The target is a PAS domain-containing protein from an unclassified *Sphingomonas*, and the sequence used may be one domain of it. PAS domains are widespread sensing and signalling modules.

Target sequence: MADQVLTPADVANFVAVWQAWGASVDQFNAWMMGTATGGPNGDGRYPLTNRGGQVVLVMCPAKLATLVPTGQPFDWLFDCYSPREMVRVATGLSPLRAPRVLILSEIRASVIVADMSSAQTYGIRINVRVAGTSILSAPLRILPGQLSSKADGTPQPTISTPRIPDDALVSIDVEAEGSGARGLVVYLKGNYE

The site has three parts. The first is the N-terminal loop, M1 to L6. The second is a set of helices whose exposed side chains are mostly nonpolar, including V11, F14, V15, W18, W21, M32, L64 and L67. The third is a group of strands carrying V56, V58 and M59, with more polar neighbors such as R45, N50, R51 and Q54 close by. Much of the surface is therefore greasy, with charged and polar groups around it.

The binder is a 63-residue minibinder.

Starting design: SELNRLLNEYGDDIIIELEVEGDKAIIKVYPKDEESLKKIGKEESIFEVDLEIFVEVVKEELQ

Computed backbone of the complex, before any changes:
Amino acid sequence: MADQVLTPADVANFVAVWQAWGASVDQFNAWMMGTATGGPNGDGRYPLTNRGGQVVLVMCPAKLATLVPTGQPFDWLFDCYSPREMVRVATGLSPLRAPRVLILSEIRASVIVADMSSAQTYGIRINVRVAGTSILSAPLRILPGQLSSKADGTPQPTISTPRIPDDALVSIDVEAEGSGARGLVVYLKGNYE
Amino acid sequence: SELNRLLNEYGDDIIIELEVEGDKAIIKVYPKDEESLKKIGKEESIFEVDLEIFVEVVKEELQ
């Protein structure tokens, strides 16, 4: 059981202290630039010297990154129109950069006030662009009278490009606005790579 | 923090190990020998932080 949960500041201080402990610049550079399969034992652990002069093998950043849980689910929210704003045709709404590589499995949308257009026609059509290019083979829809793209009977689009690169710019387009809908939010769902 | 205290007060007497358990980075701190154990009075201290946070902070500090 842990004696303490560390904050980001505690981690930064820990790194700074270890850097100051008289380990050679070469040791820190080798550790920093190390690979997940490098080091004396091929396990991504590199020698660092603590203040007492003892050398220990420490996981390098690249090895640690491979141990960040992969395949964990994510939900990523894009606020396109507030509850007081009417949904309008627009491009480049809610531009955000991917915080890491994402593998999409589903895209959903919701409104607070339903589209009042004819049930026979069109509803709201939504596209998602990554680095300027659409990732959907067909638009995501919210049908007239419905609050959700997951409402019964709504066609679900195919995600043609499910992998979003790290730091890629992701934005939302509204291609058809319906009539009188308000409060659009788009959800990207999937797993981290 | 207790980690900072150990680093500052007993830096010459401790070994630090970094482990991973699930989604947590685990920092273990323990005396390097019996003499150090007598000075510190504790066989092991264990600290944890979310692995993703740990990796991000380490990368920033070592750029």

In the starting model, helix 1 of the binder lay against target L6, F14, V17 and W21, mainly through L3 and L7. Strand 1 crossed the tryptophans and the target's strands. Strand 3 paired with the target's N-terminal loop through backbone hydrogen bonds, and helix 3 covered the helical surface with F54, V55, V57, V58 and L62. Salt bridges joined binder D12 to target R51, E19 to R45, K42 to D3 and E52 to R100.

No one has made or tested any of these proteins; the structures and the effects on binding are all computed.

## Trial 1: positions 1 and 62

This variant combined two replacements, S to D at position 1 and L to E at position 62. S1, in the loop at the binder's start, made only slight contact with target Q4 and D10. L62, near the end of helix 3, rested against V15, W31 and M32.

The pair was predicted to destabilize the complex severely, and the starting design remained the running best. The model gave no dependable placement for the variant, so its new contacts could not be read. A likely contributor is the negative charge that E brought to a nonpolar patch, though the trial did not separate the two replacements.

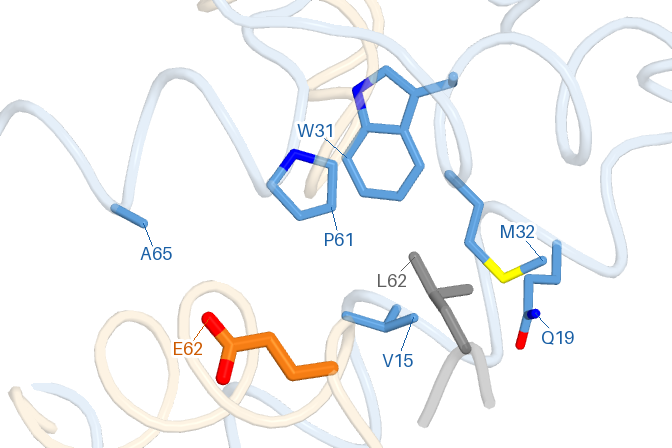
L to E at position 62, laid onto the earlier design's pose, with the old side chain in gray, the new one in orange and target residues V15, Q19, W31, M32, P61 and A65 in blue. Throughout, dashed lines are the polar contacts of just the one model drawn; only those that persist from model to model count as bonds in the text.

## Trial 2: position 62

Here L62 was changed alone, from L to Y. The leucine it replaced had the same neighbors as before: V15, W31 and M32 of the target.

The variant was predicted to be harmless, about level with the running best, and was not adopted. Y62 kept V15 and M32, lost W31 and gained Q19 and F28, while a few contacts of D12, I16 and L18 were lost elsewhere. Tyrosine is larger but still largely nonpolar, which probably let it share this surface.

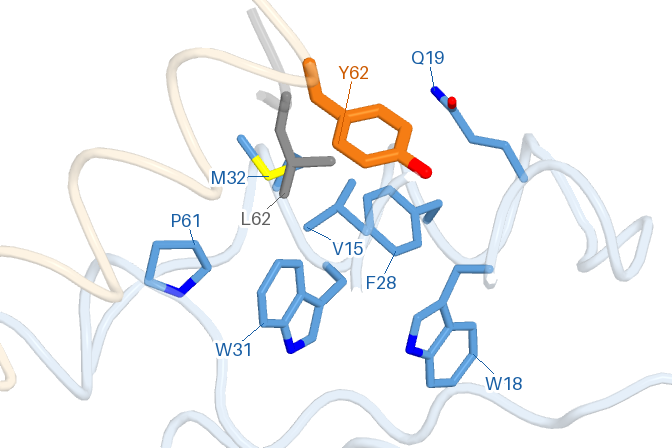
L to Y at position 62, with target residues V15, W18, Q19, F28, W31, M32 and P61.

## Trial 3: position 32

The replacement was K to I at position 32. K32 sits in a binder loop, where it made light contact with target G52 and Q54.

This was a poorer predicted binder, by a clear margin, and K32 stayed. The variant's placement was too uncertain for its contacts to be trusted. One plausible reason is that isoleucine gives up lysine's charge and hydrogen-bonding ability beside a polar glutamine.

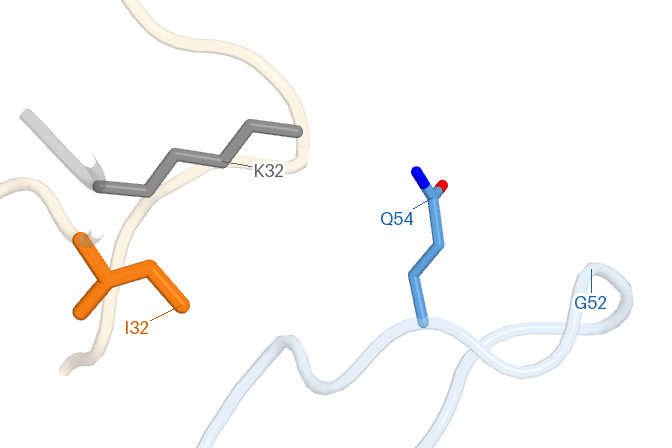
K to I at position 32, with target residues G52 and Q54.

## Trial 4: positions 1 and 54

Two replacements came together: S to I at position 1 and F to N at position 54. S1 again had only slight contact with Q4 and D10. F54, in helix 3, sat among V11, F14 and L64 of the target.

The variant was predicted to bind much more weakly, and the running best was unchanged. No reliable pose emerged. Putting a small, polar asparagine where an aromatic ring had met three nonpolar residues probably hurt, but the change at position 1 may have contributed.

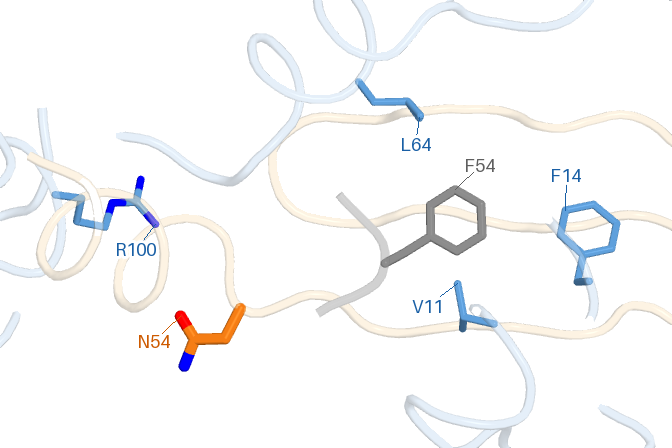
F to N at position 54, laid onto the earlier design's pose, with target residues V11, F14, L64 and R100.

## Trial 5: positions 2 and 16

This variant carried E to R at position 2 and I to V at position 16. E2, in helix 1, met the target through a hydrogen bond from its backbone to Q4. I16, in strand 1, lay against F14, W18 and W21.

Together the replacements were predicted to stabilize the complex by a large margin. Both were carried forward in the new running best. R2 kept the backbone hydrogen bond to Q4, and its side chain showed no listed contact of its own. V16 kept F14 and W21, let go of W18 and formed a backbone hydrogen bond to N50. N4 also gained N13, V58 gained P61, and L62 lost W31. The smaller valine may suit the space better, but this trial alone could not divide the credit.

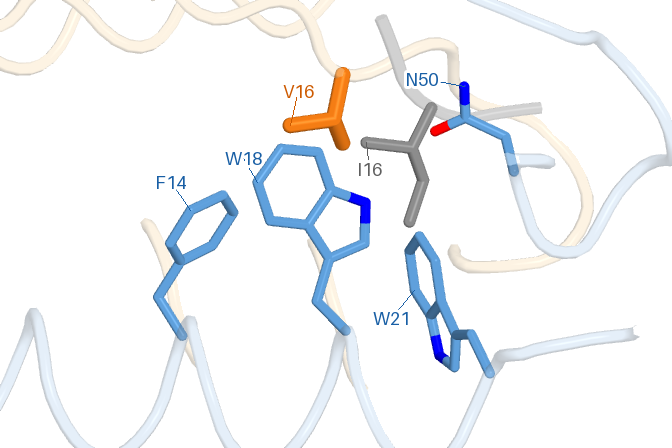
I to V at position 16, with target residues F14, W18, W21 and N50.

## Trial 6: positions 7 and 42

The replacements were L to F at position 7 and K to E at position 42. L7, in helix 1, touched F14, V17 and W21. K42, in a loop, formed a salt bridge with target D3.

The pair was predicted to be harmful, and neither change was kept. F7 held the same three neighbors as leucine, whereas E42 had no lasting contact with the target. Reversing the charge at 42 removed the attraction to D3 and probably set two negative groups near each other. Even so, the cost of the larger ring at 7 was not measured separately.

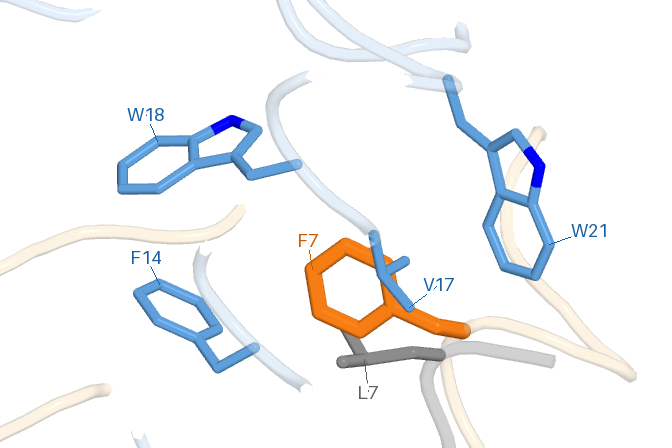
L to F at position 7, with target residues F14, V17, W18 and W21.

## Trial 7: position 46

A single replacement, I to F at position 46, was made in strand 3. I46 touched A2 with its side chain and was held to D3 by backbone hydrogen bonds.

This variant was predicted to be severely damaging, so isoleucine stayed. F46 kept the backbone bonds to D3 but lost A2. Farther away, I14 and V16 lost W21 and I15 lost Q54, while L18 gained W31. The bulk of phenylalanine was perhaps too much for this spot, shifting the binder slightly.

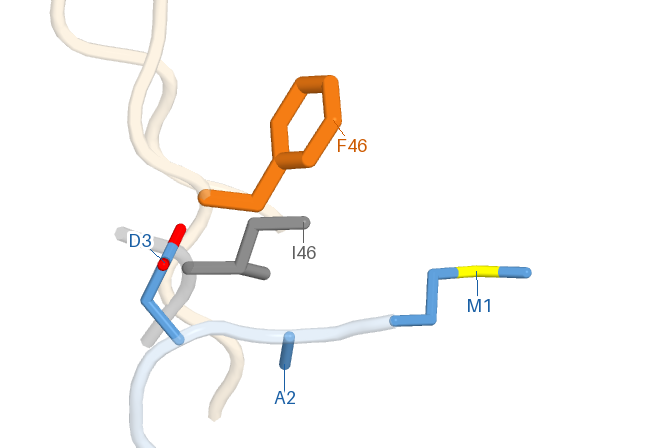
I to F at position 46, with target residues M1, A2 and D3.

## Trial 8: position 61

The replacement was E to M at position 61, on helix 3. In the running best, E61 lay against A12 of the target.

The variant was predicted to bind more tightly, a clear gain, and M61 was carried forward alongside R2 and V16. M61 kept A12 and added V15, though N4 lost its contact with N13. Methionine is uncharged and nonpolar, which probably suits these two neighbors better than glutamate did.

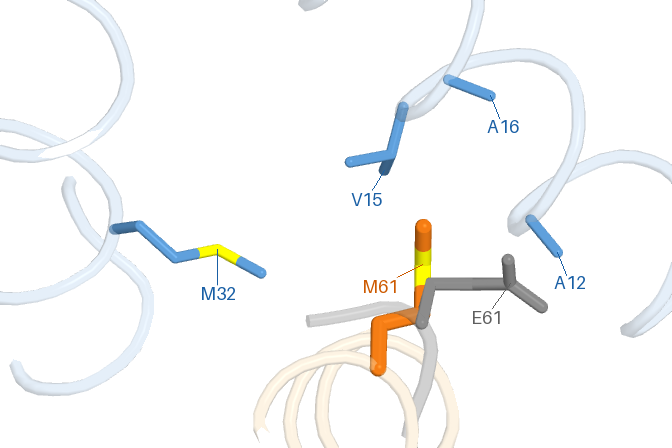
E to M at position 61, with target residues A12, V15, A16 and M32.

## Trial 9: positions 7 and 8

Two neighboring replacements were made in helix 1: L to E at position 7 and N to Y at position 8. L7 now touched V17 and W21, and N8 had slight contact with R51.

The complex was predicted to be strongly destabilized, and both original residues were retained. The variant settled into no trustworthy pose. A charged glutamate facing valine and tryptophan is a likely problem, but the effect of Y8 is unknown.

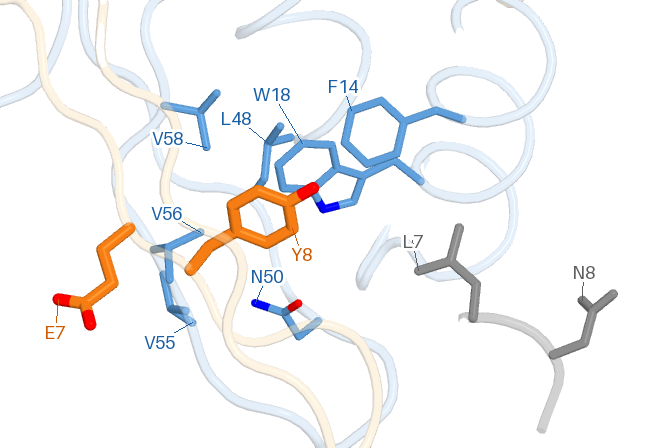
L to E at position 7 and N to Y at position 8, laid onto the earlier design's pose, with target residues F14, W18, L48, N50, V55, V56 and V58.

## Trial 10: positions 15 and 20

This variant joined I to S at position 15 with V to M at position 20, both in strand 1. I15 touched Q54, and V20 lay against M59 and L67.

It was a far poorer predicted binder and was set aside. Its contacts could not be read with any confidence. Serine offers less nonpolar surface than isoleucine, which may have mattered, but the two changes were never tried apart.

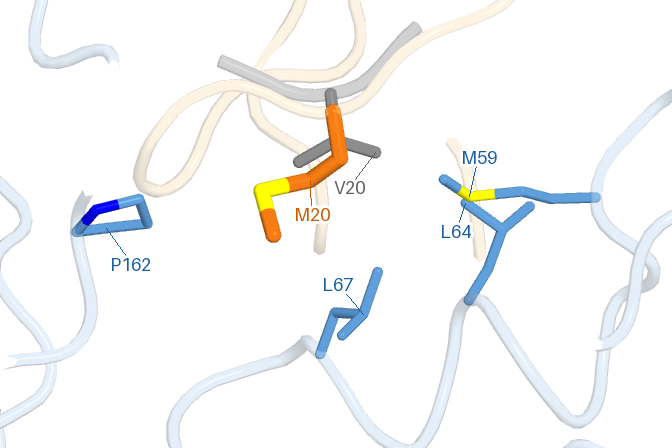
V to M at position 20, with target residues M59, L64, L67 and P162.

## Trial 11: position 16

The replacement was V to I at position 16, restoring the starting residue while R2 and M61 stayed in place. V16 touched F14 and W21 and had its backbone hydrogen bond to N50.

The change was predicted to be harmful, so V16 stayed in the running best. I16 kept every contact of valine and regained W18, so the contact list does not explain the loss. The larger side chain may simply fit less comfortably. The result does support valine as a helpful part of the pair in trial 5, without showing what R2 added.

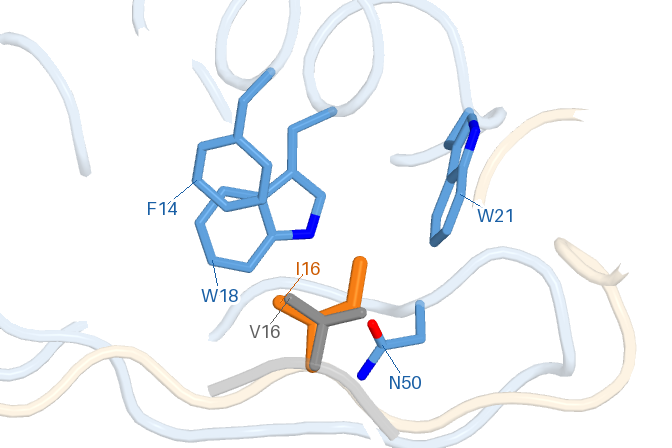
V to I at position 16, with target residues F14, W18, W21 and N50.

## Trial 12: position 54

F54 was changed alone, from F to E. The phenylalanine still sat among V11, F14 and L64 in helix 3.

The variant was predicted to bind far more weakly, and F54 was kept. No dependable pose was found. Glutamate's charge is poorly matched to three nonpolar neighbors, which probably accounts for much of the loss.

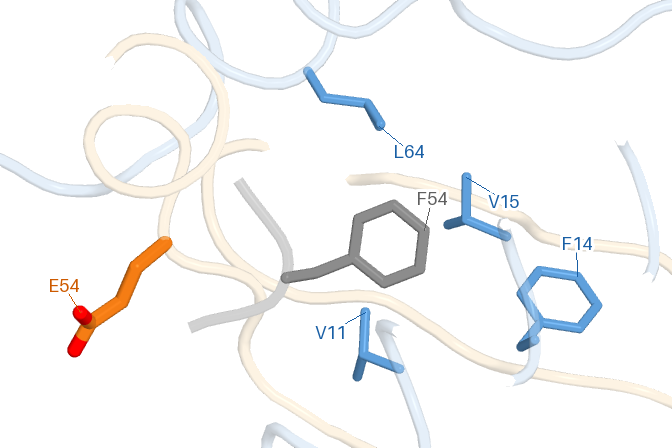
F to E at position 54, laid onto the earlier design's pose, with target residues V11, F14, V15 and L64.

## Trial 13: positions 27 and 47

The replacements were I to S at position 27, in strand 2, and F to M at position 47, in strand 3. I27 touched F14, while F47 lay against Q4 and L6.

Together they were predicted to be very damaging, and the running best did not change. M47 kept both of its predecessor's neighbors, but S27 had no stable contact with the target. V16 also lost its backbone hydrogen bond to N50, and D23 lost P69. Small, polar serine probably gave up useful nonpolar contact with F14, though M47 cannot be cleared of blame.

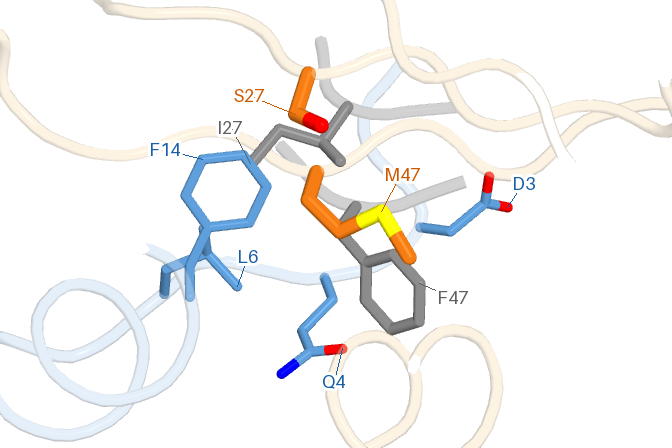
I to S at position 27 and F to M at position 47, with target residues D3, Q4, L6 and F14.

## Trial 14: positions 17 and 18

This variant combined E to K at position 17 with L to F at position 18, side by side in strand 1. E17 had slight contact with V56, and L18 touched W18 and V58 of the target.

The complex was predicted to be much less stable, and neither replacement was adopted. K17 had no lasting contact. F18 kept V58 and exchanged W18 for L64. Elsewhere, M61 gained A16, while I14 lost W21 and K32 lost Q54. The bulkier ring may have disturbed the strand, but the contacts do not settle which change did the harm.

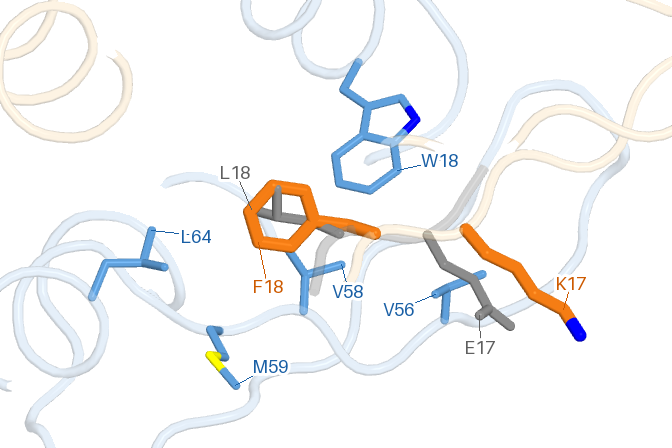
E to K at position 17 and L to F at position 18, with target residues W18, V56, V58, M59 and L64.

## Trial 15: position 62

The replacement was L to M at position 62. In the running best, L62 touched only M32.

The variant was predicted to be tolerated, with almost no change, and leucine was retained. M62 kept M32 and added M33. Both side chains are nonpolar and similar in size, which fits the small effect.

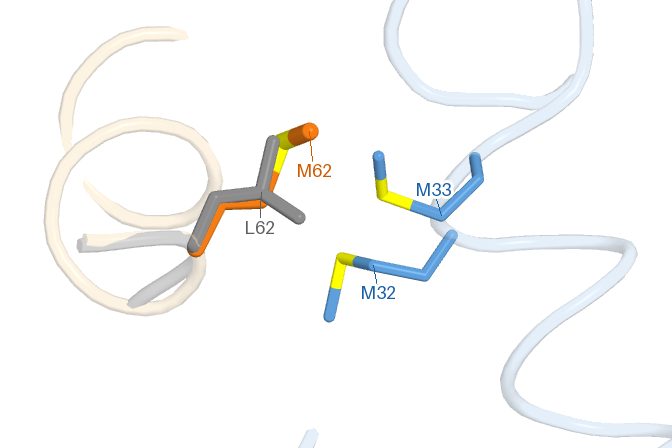
L to M at position 62, with target residues M32 and M33.

## Overall best

The best design was the one reached in trial 8. It differs from the start by E to R at position 2, I to V at position 16 and E to M at position 61, and it was predicted to bind far more tightly than the starting design.

Final sequence: SRLNRLLNEYGDDIIVELEVEGDKAIIKVYPKDEESLKKIGKEESIFEVDLEIFVEVVKEMLQ

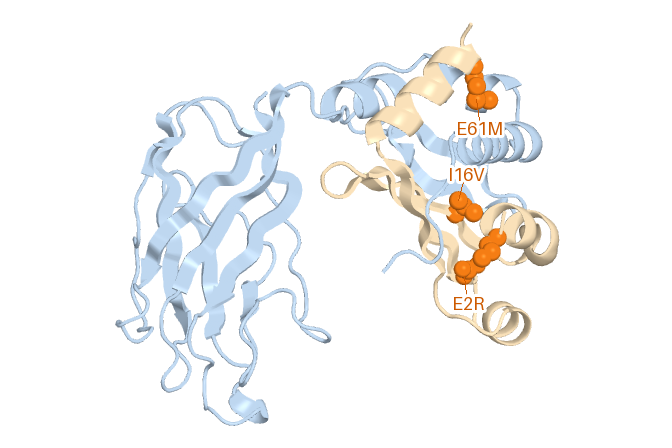
The whole final complex, with the target in pale blue, the binder in pale orange and the side chains that differ from the start as orange spheres.

## What this target wants from a binder

The predictions favored nonpolar side chains against the target's helices. F54 had the clearest support: glutamate alone was strongly unfavorable there, and asparagine did badly in a pair. At position 61, methionine was preferred to glutamate beside A12 and V15. Position 62 was more forgiving, since L, Y and M scored alike in prediction, while E failed in company with a change at position 1. Leucine at position 7 looked sensible facing V17 and W21, but both of its replacements were tested alongside others.

Size mattered as well as polarity. Valine was favored over isoleucine at position 16, even though isoleucine touched more of the target. Isoleucine was strongly favored over phenylalanine at 46, where strand 3 meets the N-terminal loop. Counting contacts was thus a poor guide by itself.

At the polar edge, lysine was favored over isoleucine at position 32, near Q54. Keeping K42 opposite D3 is reasonable on charge grounds, though its replacement was never isolated. R2 belongs to the best design, but its own share of the gain remains unknown, as do the separate effects at positions 1, 8, 15, 17, 18, 20, 27 and 47.

For a new binder to this site, the predictions favor keeping nonpolar residues at 54, 61 and 62, a compact valine at 16, isoleucine at 46 and lysine at 32. They advise against placing charge in the greasy helical patch, or adding bulk where strands 1 and 3 meet the target.